Nanobody substitutions at the surface of an archaeal DUF3168 protein

The nanobody covers a surface of strands and helices on a DUF3168 domain-containing protein from a Candidatus Bathyarchaeota archaeon. This patch combines aromatic and aliphatic side chains, accessible backbone groups and scattered charges.

Target sequence: MTEDPKRTLMTLLSDNWDESGVGFTPKFSTDWYDEKEEMPQVVVSHIITEQRPLGFMADPTTASRKRRGVYAVDVWSKGNQERRWKMVEEVSRILKAKCDAPGGSIEFLLVTSWRDLDQFDVSPKIYRSRAHVEVIYYA

Starting nanobody: EVQLVESGGGLVQPGRSLTLSCAASGSISDDYQAGWYRQAPGKQRELVAAIANDGAYLADSVKGRFTISRDNAKNSIYLQMNSLRPEDTALYYCARFEFGEPVRSYWGQGTQVTVSS

All structures and changes in binding described here come from computation, not measurement. Residues are numbered sequentially along each chain, without an antibody numbering scheme. Every substitution is in the nanobody, and each design is compared with the baseline, the best design so far.

1. Q: What does E101R do in CDR3? A: It is expected to enhance affinity. Both side chains rest against target W85, but glutamate also lies near the negatively charged target E89. Relief of that repulsion probably helps, although arginine makes no salt bridge here. E101R enters the baseline.

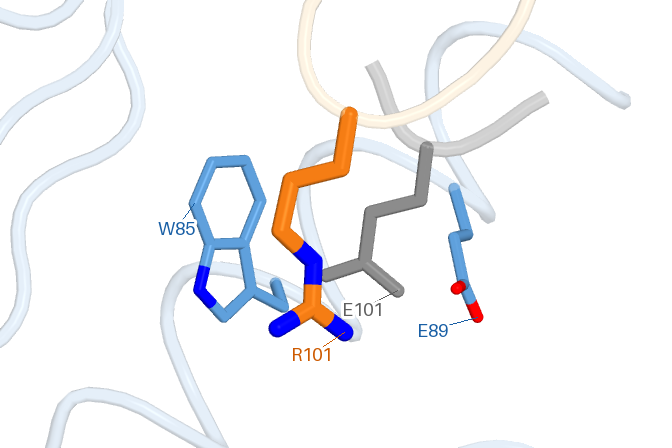
E101R beside target W85 and E89, with the old side chain gray, the new one orange and target residues blue. Each close-up shows one of several predicted models, with close polar atoms joined by dashes; only those that persist from model to model count as bonds in the text.

2. Q: How does R101Y fare at the same position? A: It scores far above the baseline and is carried forward. Arginine leans only on target W85. Tyrosine also reaches target V88, W114, R115, D116 and S129, hydrogen bonding to S129 and to both the side chain and backbone of D116. A ring tipped with a hydroxyl seems well suited to this partly hydrophobic, partly polar patch.

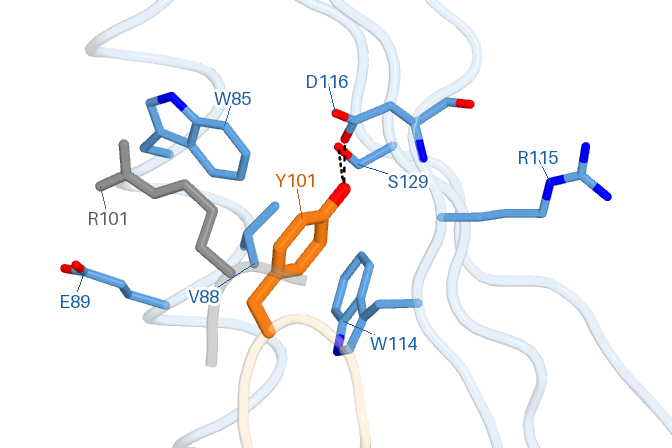
R101Y among target W85, V88, W114, D116 and S129.

3. Q: What follows from Q33I/D54R/Y101R, spanning all three CDRs? A: The design ranks far worse, and no reliable binding arrangement emerges. In the baseline, binder Q33 hydrogen bonds to the backbone of target L109 and V111, and the backbone of binder D54 bonds to target D100. Isoleucine cannot supply glutamine's bonds, and the tyrosine ring is also gone, but the individual effects cannot be separated.

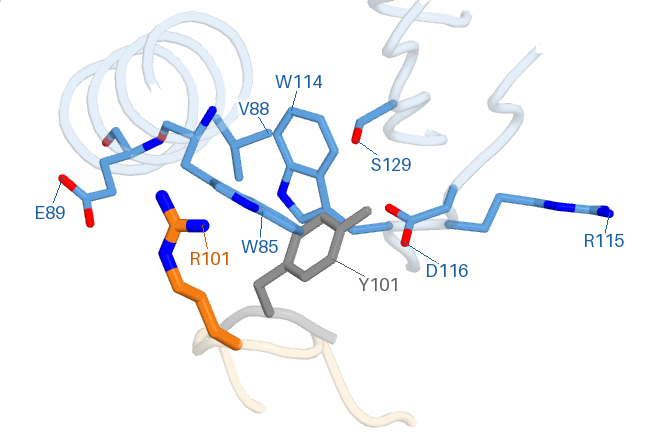
Y101R overlaid on the baseline pose, near target W85, E89, W114 and D116.

4. Q: What about F97S/Y101N/S105H, all in CDR3? A: Binding is predicted to weaken sharply, with the nanobody's placement left uncertain. Binder F97 normally lies against target T112, which binder S105 only grazes. Removing two aromatic side chains plausibly costs packing, though no single substitution can be blamed.

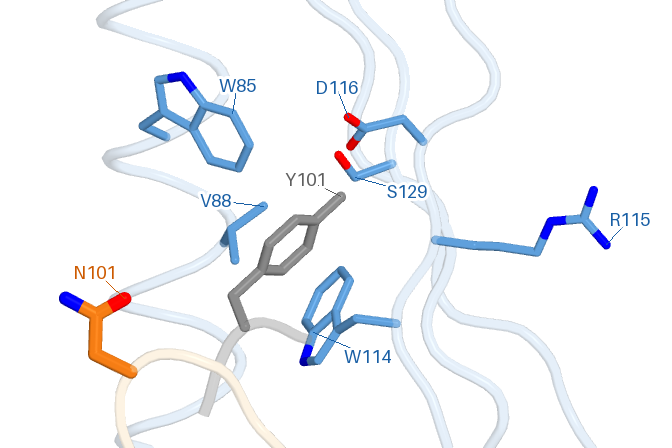
Y101N overlaid on the baseline pose, near target W85, W114 and D116.

5. Q: How does N53Y/L58Y/G100R in CDR2 and CDR3 compare? A: It scores far below the baseline and yields no trustworthy complex. Binder N53 had hydrogen bonded to target D100 and the K96 backbone, while binder L58 and G100 had only brushed target K66 and W114, respectively. All three substitutions add bulk, which may be hard to accommodate.

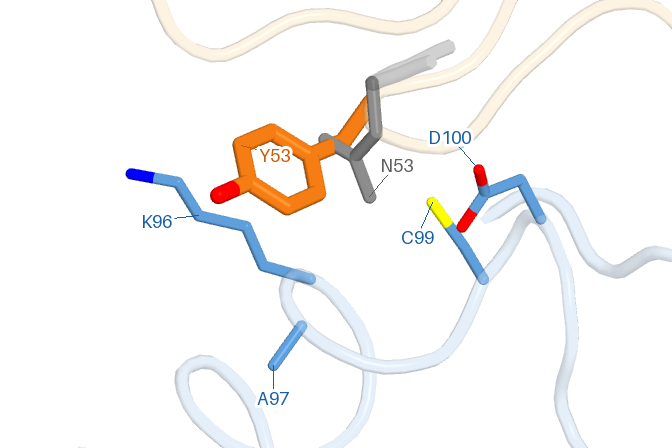
N53Y overlaid on the baseline pose, near target K96, A97 and D100.

6. Q: What is the effect of P102Y in CDR3? A: The modelled interface deteriorates greatly. Proline hardly meets target W114, whereas tyrosine contacts target V88, W114 and D116 and hydrogen bonds to D116. However, the nanobody shifts, and its Q33 loses contact with target C99 and the bond to the L109 backbone. Binder Y101 already uses the patch that Y102 reaches, so the two rings may compete.

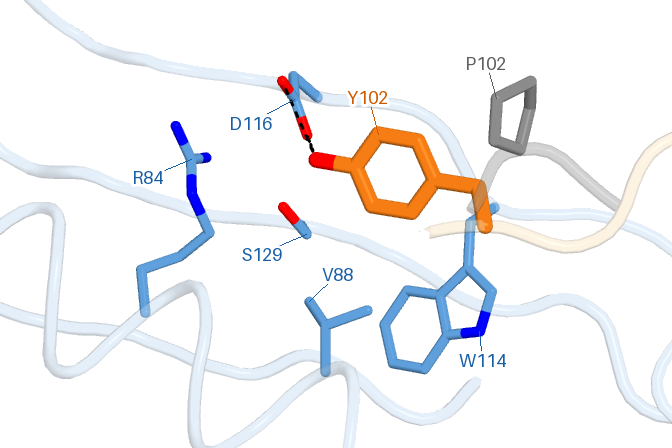
P102Y with target R84, V88, W114, D116 and S129.

7. Q: Where does Q33K in CDR1 rank? A: It ranks far worse, with no dependable pose. Glutamine sits against target C99 and L110 while bonding to the strand backbone. Its amide can both donate and accept hydrogen bonds. Lysine only donates and brings a charge, which probably suits this site poorly.

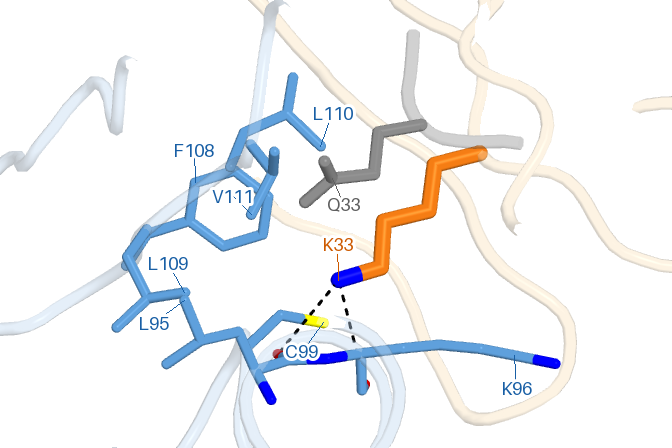
Q33K with target C99, L109, L110 and V111.

8. Q: What happens with G100F in CDR3? A: A large reduction in affinity is expected, and the binding geometry is unresolved. Glycine only skims target W114, so lost contacts do not explain the result. The loop may need glycine's small size or backbone freedom.

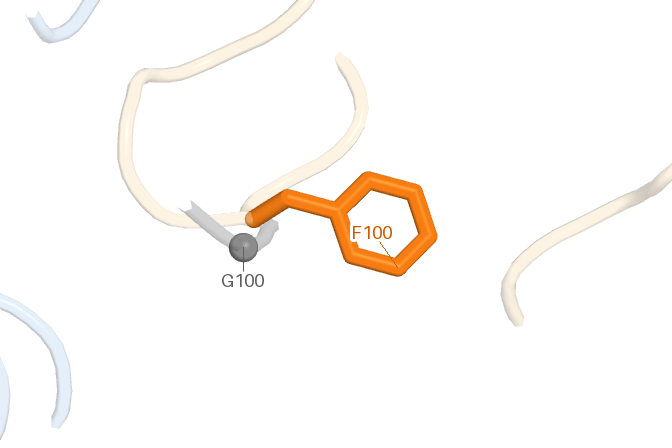
G100F overlaid on the baseline pose, with no target residue close enough to draw.

9. Q: Does F97Y in CDR3 change the prediction? A: Yes, it scores below the baseline. Either ring rests on target T112, but elsewhere binder N53 loses its hold on target D100, and binder Q44 loses its bond to the target Q51 backbone. The added hydroxyl may disturb the fit indirectly.

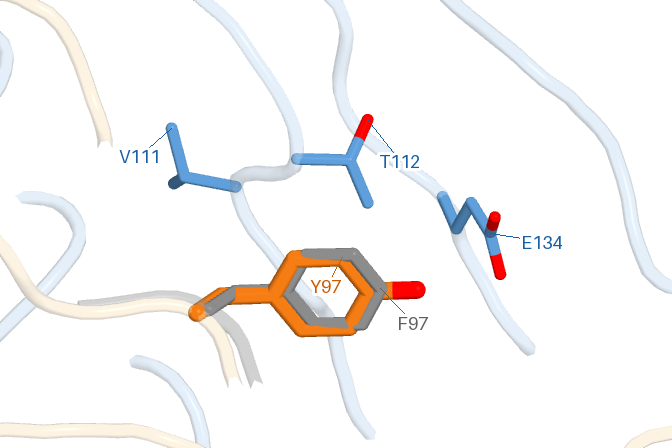
F97Y with target V111, T112 and E134.

10. Q: How does CDR1 respond to Q33Y? A: Predicted binding weakens greatly, and no credible pose is found. The bulky, rigid ring probably cannot reproduce glutamine's bonds to the backbone of target L109 and V111.

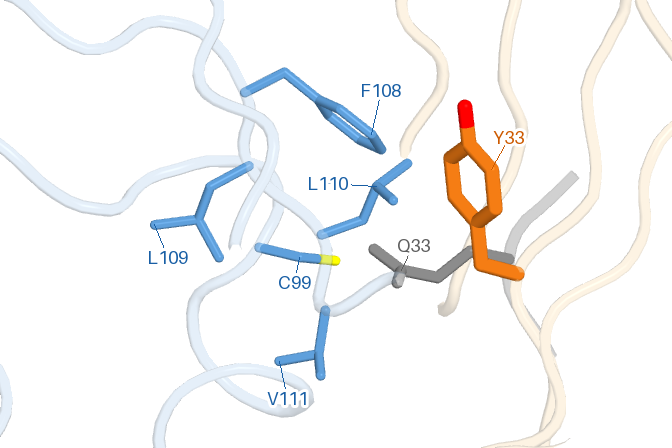
Q33Y with target F108, L109, L110 and V111.

11. Q: And Q33H? A: This design ranks far worse too, again without a settled placement. Histidine can donate and accept hydrogen bonds, so polarity alone seems insufficient. Glutamine's reach and amide geometry may be what match the target strand.

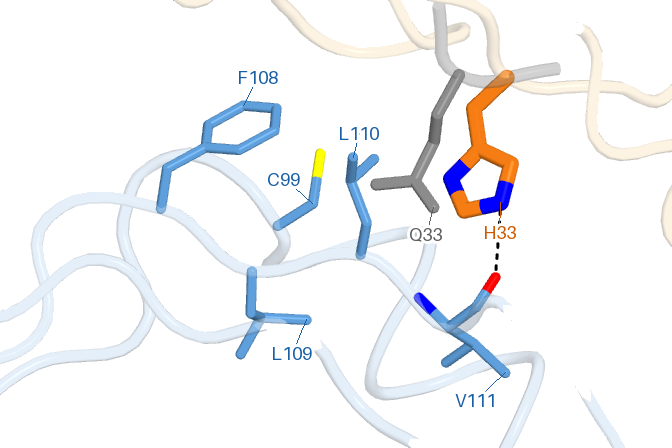
Q33H with target C99, L109, L110 and V111.

12. Q: What does I51V do in CDR2? A: It scores about level with the baseline, which keeps I51. Both side chains make only marginal contact with target F108, so one carbon fewer plausibly matters little. Binder Y101 loses some contact with target D116 and S129, at no evident cost.

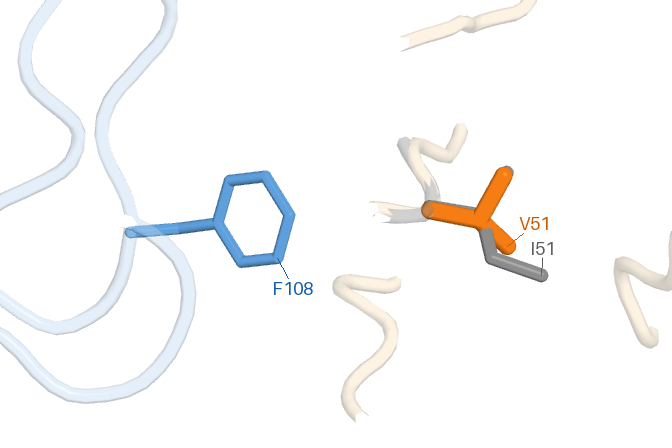
I51V beside target F108.

13. Q: How does N53S in CDR2 fare? A: It is expected to reduce affinity substantially. Asparagine hydrogen bonds to target D100 and the K96 backbone, while serine scarcely reaches K96 and appears too short to bridge them. Binder R45 and L47 also lose contacts with target R68.

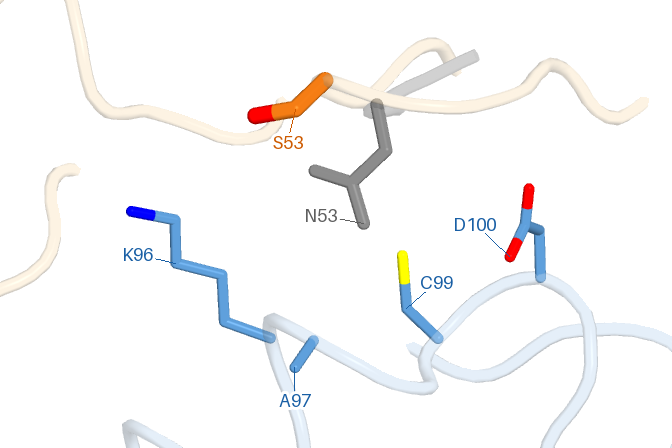
N53S with target K96, A97, C99 and D100.

14. Q: What comes of Y101A in CDR3? A: The modelled interface deteriorates markedly. Alanine retains only the contact with target V88, giving up tyrosine's broad packing and hydrogen bonds. Binder P102 and V103 gain contact with target W114, apparently too little to compensate.

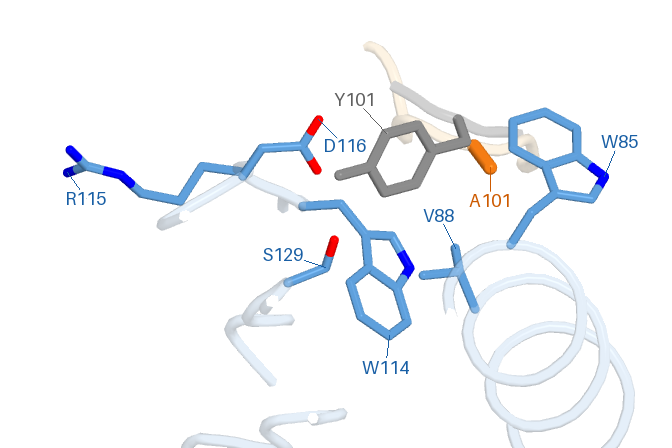
Y101A among target W85, V88, W114, D116 and S129.

15. Q: What results from A50Y/N53S/F97N in CDR2 and CDR3? A: The design scores far below the baseline and cannot be placed reliably. N53S is already unfavorable alone. Tyrosine may also crowd target F108, where alanine had fitted, and asparagine removes the ring lying on target T112, but neither effect is isolated.

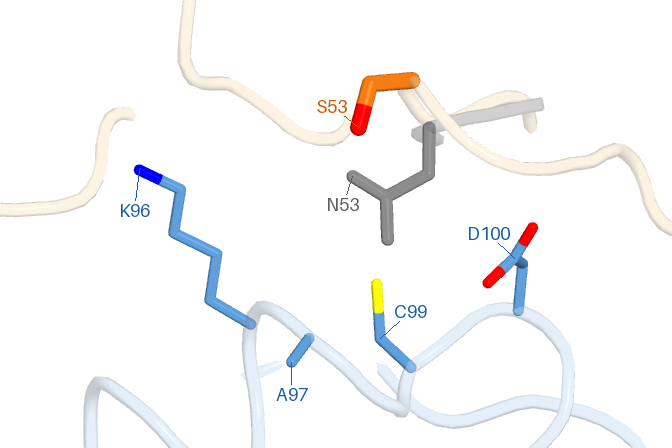
N53S overlaid on the baseline pose, near target K96, A97 and D100.

16. Q: How does D54Q/Y101R/P102Y in CDR2 and CDR3 compare? A: It is predicted to strengthen binding and becomes the baseline. Where binder D54 bonded through its backbone to target D100, Q54 bonds to the target K96 backbone and touches A97. Binder R101 gives up tyrosine's wider contacts but stays on target W85 and forms a salt bridge with E89. Binder Y102 takes over contacts with target W114 and D116, including a hydrogen bond to D116, and also meets W85. Arginine at 101 and tyrosine at 102 each ranked far worse on their own, so they may work by dividing the patch between them, though Q54's share is unknown.

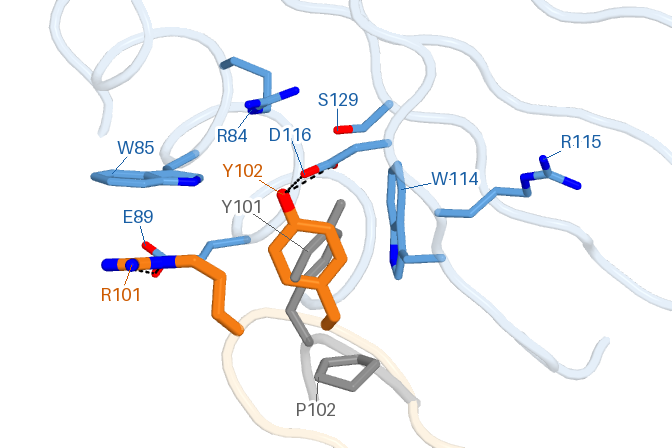
Y101R/P102Y among target W85, E89, W114 and D116.

Design 16 is the best overall. It carries D54Q/E101R/P102Y relative to the start, ranks far better than that sequence, and has a confidently predicted interface.

Final nanobody: EVQLVESGGGLVQPGRSLTLSCAASGSISDDYQAGWYRQAPGKQRELVAAIANQGAYLADSVKGRFTISRDNAKNSIYLQMNSLRPEDTALYYCARFEFGRYVRSYWGQGTQVTVSS

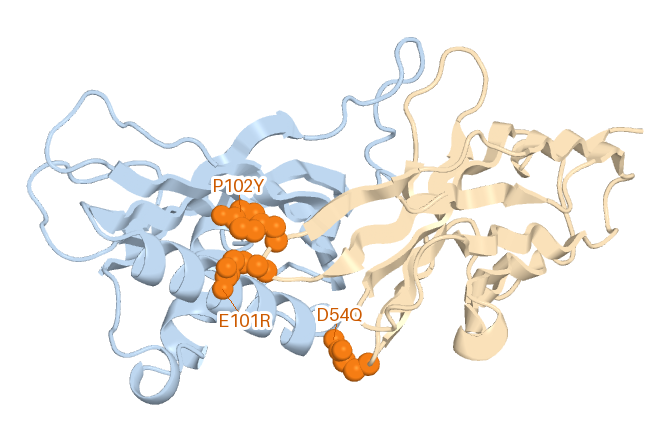
The whole final complex, with the target pale blue, the nanobody pale orange and the D54Q/E101R/P102Y side chains as orange spheres.

The predictions favor a single CDR3 tyrosine lying against target W85 and W114 and hydrogen bonding to D116. It can come from binder position 101 or, in the best design, from 102, accompanied by R101 facing target E89 and Q54 reaching the target K96 backbone. They also favor keeping the binder's amides at Q33 and N53, glycine at 100 and phenylalanine at 97. In the final model, binder L47, A50 and Y57 cover the hydrophobic patch of target F108, L110 and I136, while binder D31 and D60 pair with target K96 and K66, although none of these is tested alone.

The choices to avoid, by these predictions, are an acid near target E89, alanine at binder position 101, tyrosines at both 101 and 102, bulk at 100, serine at 53, and lysine, histidine or tyrosine at 33.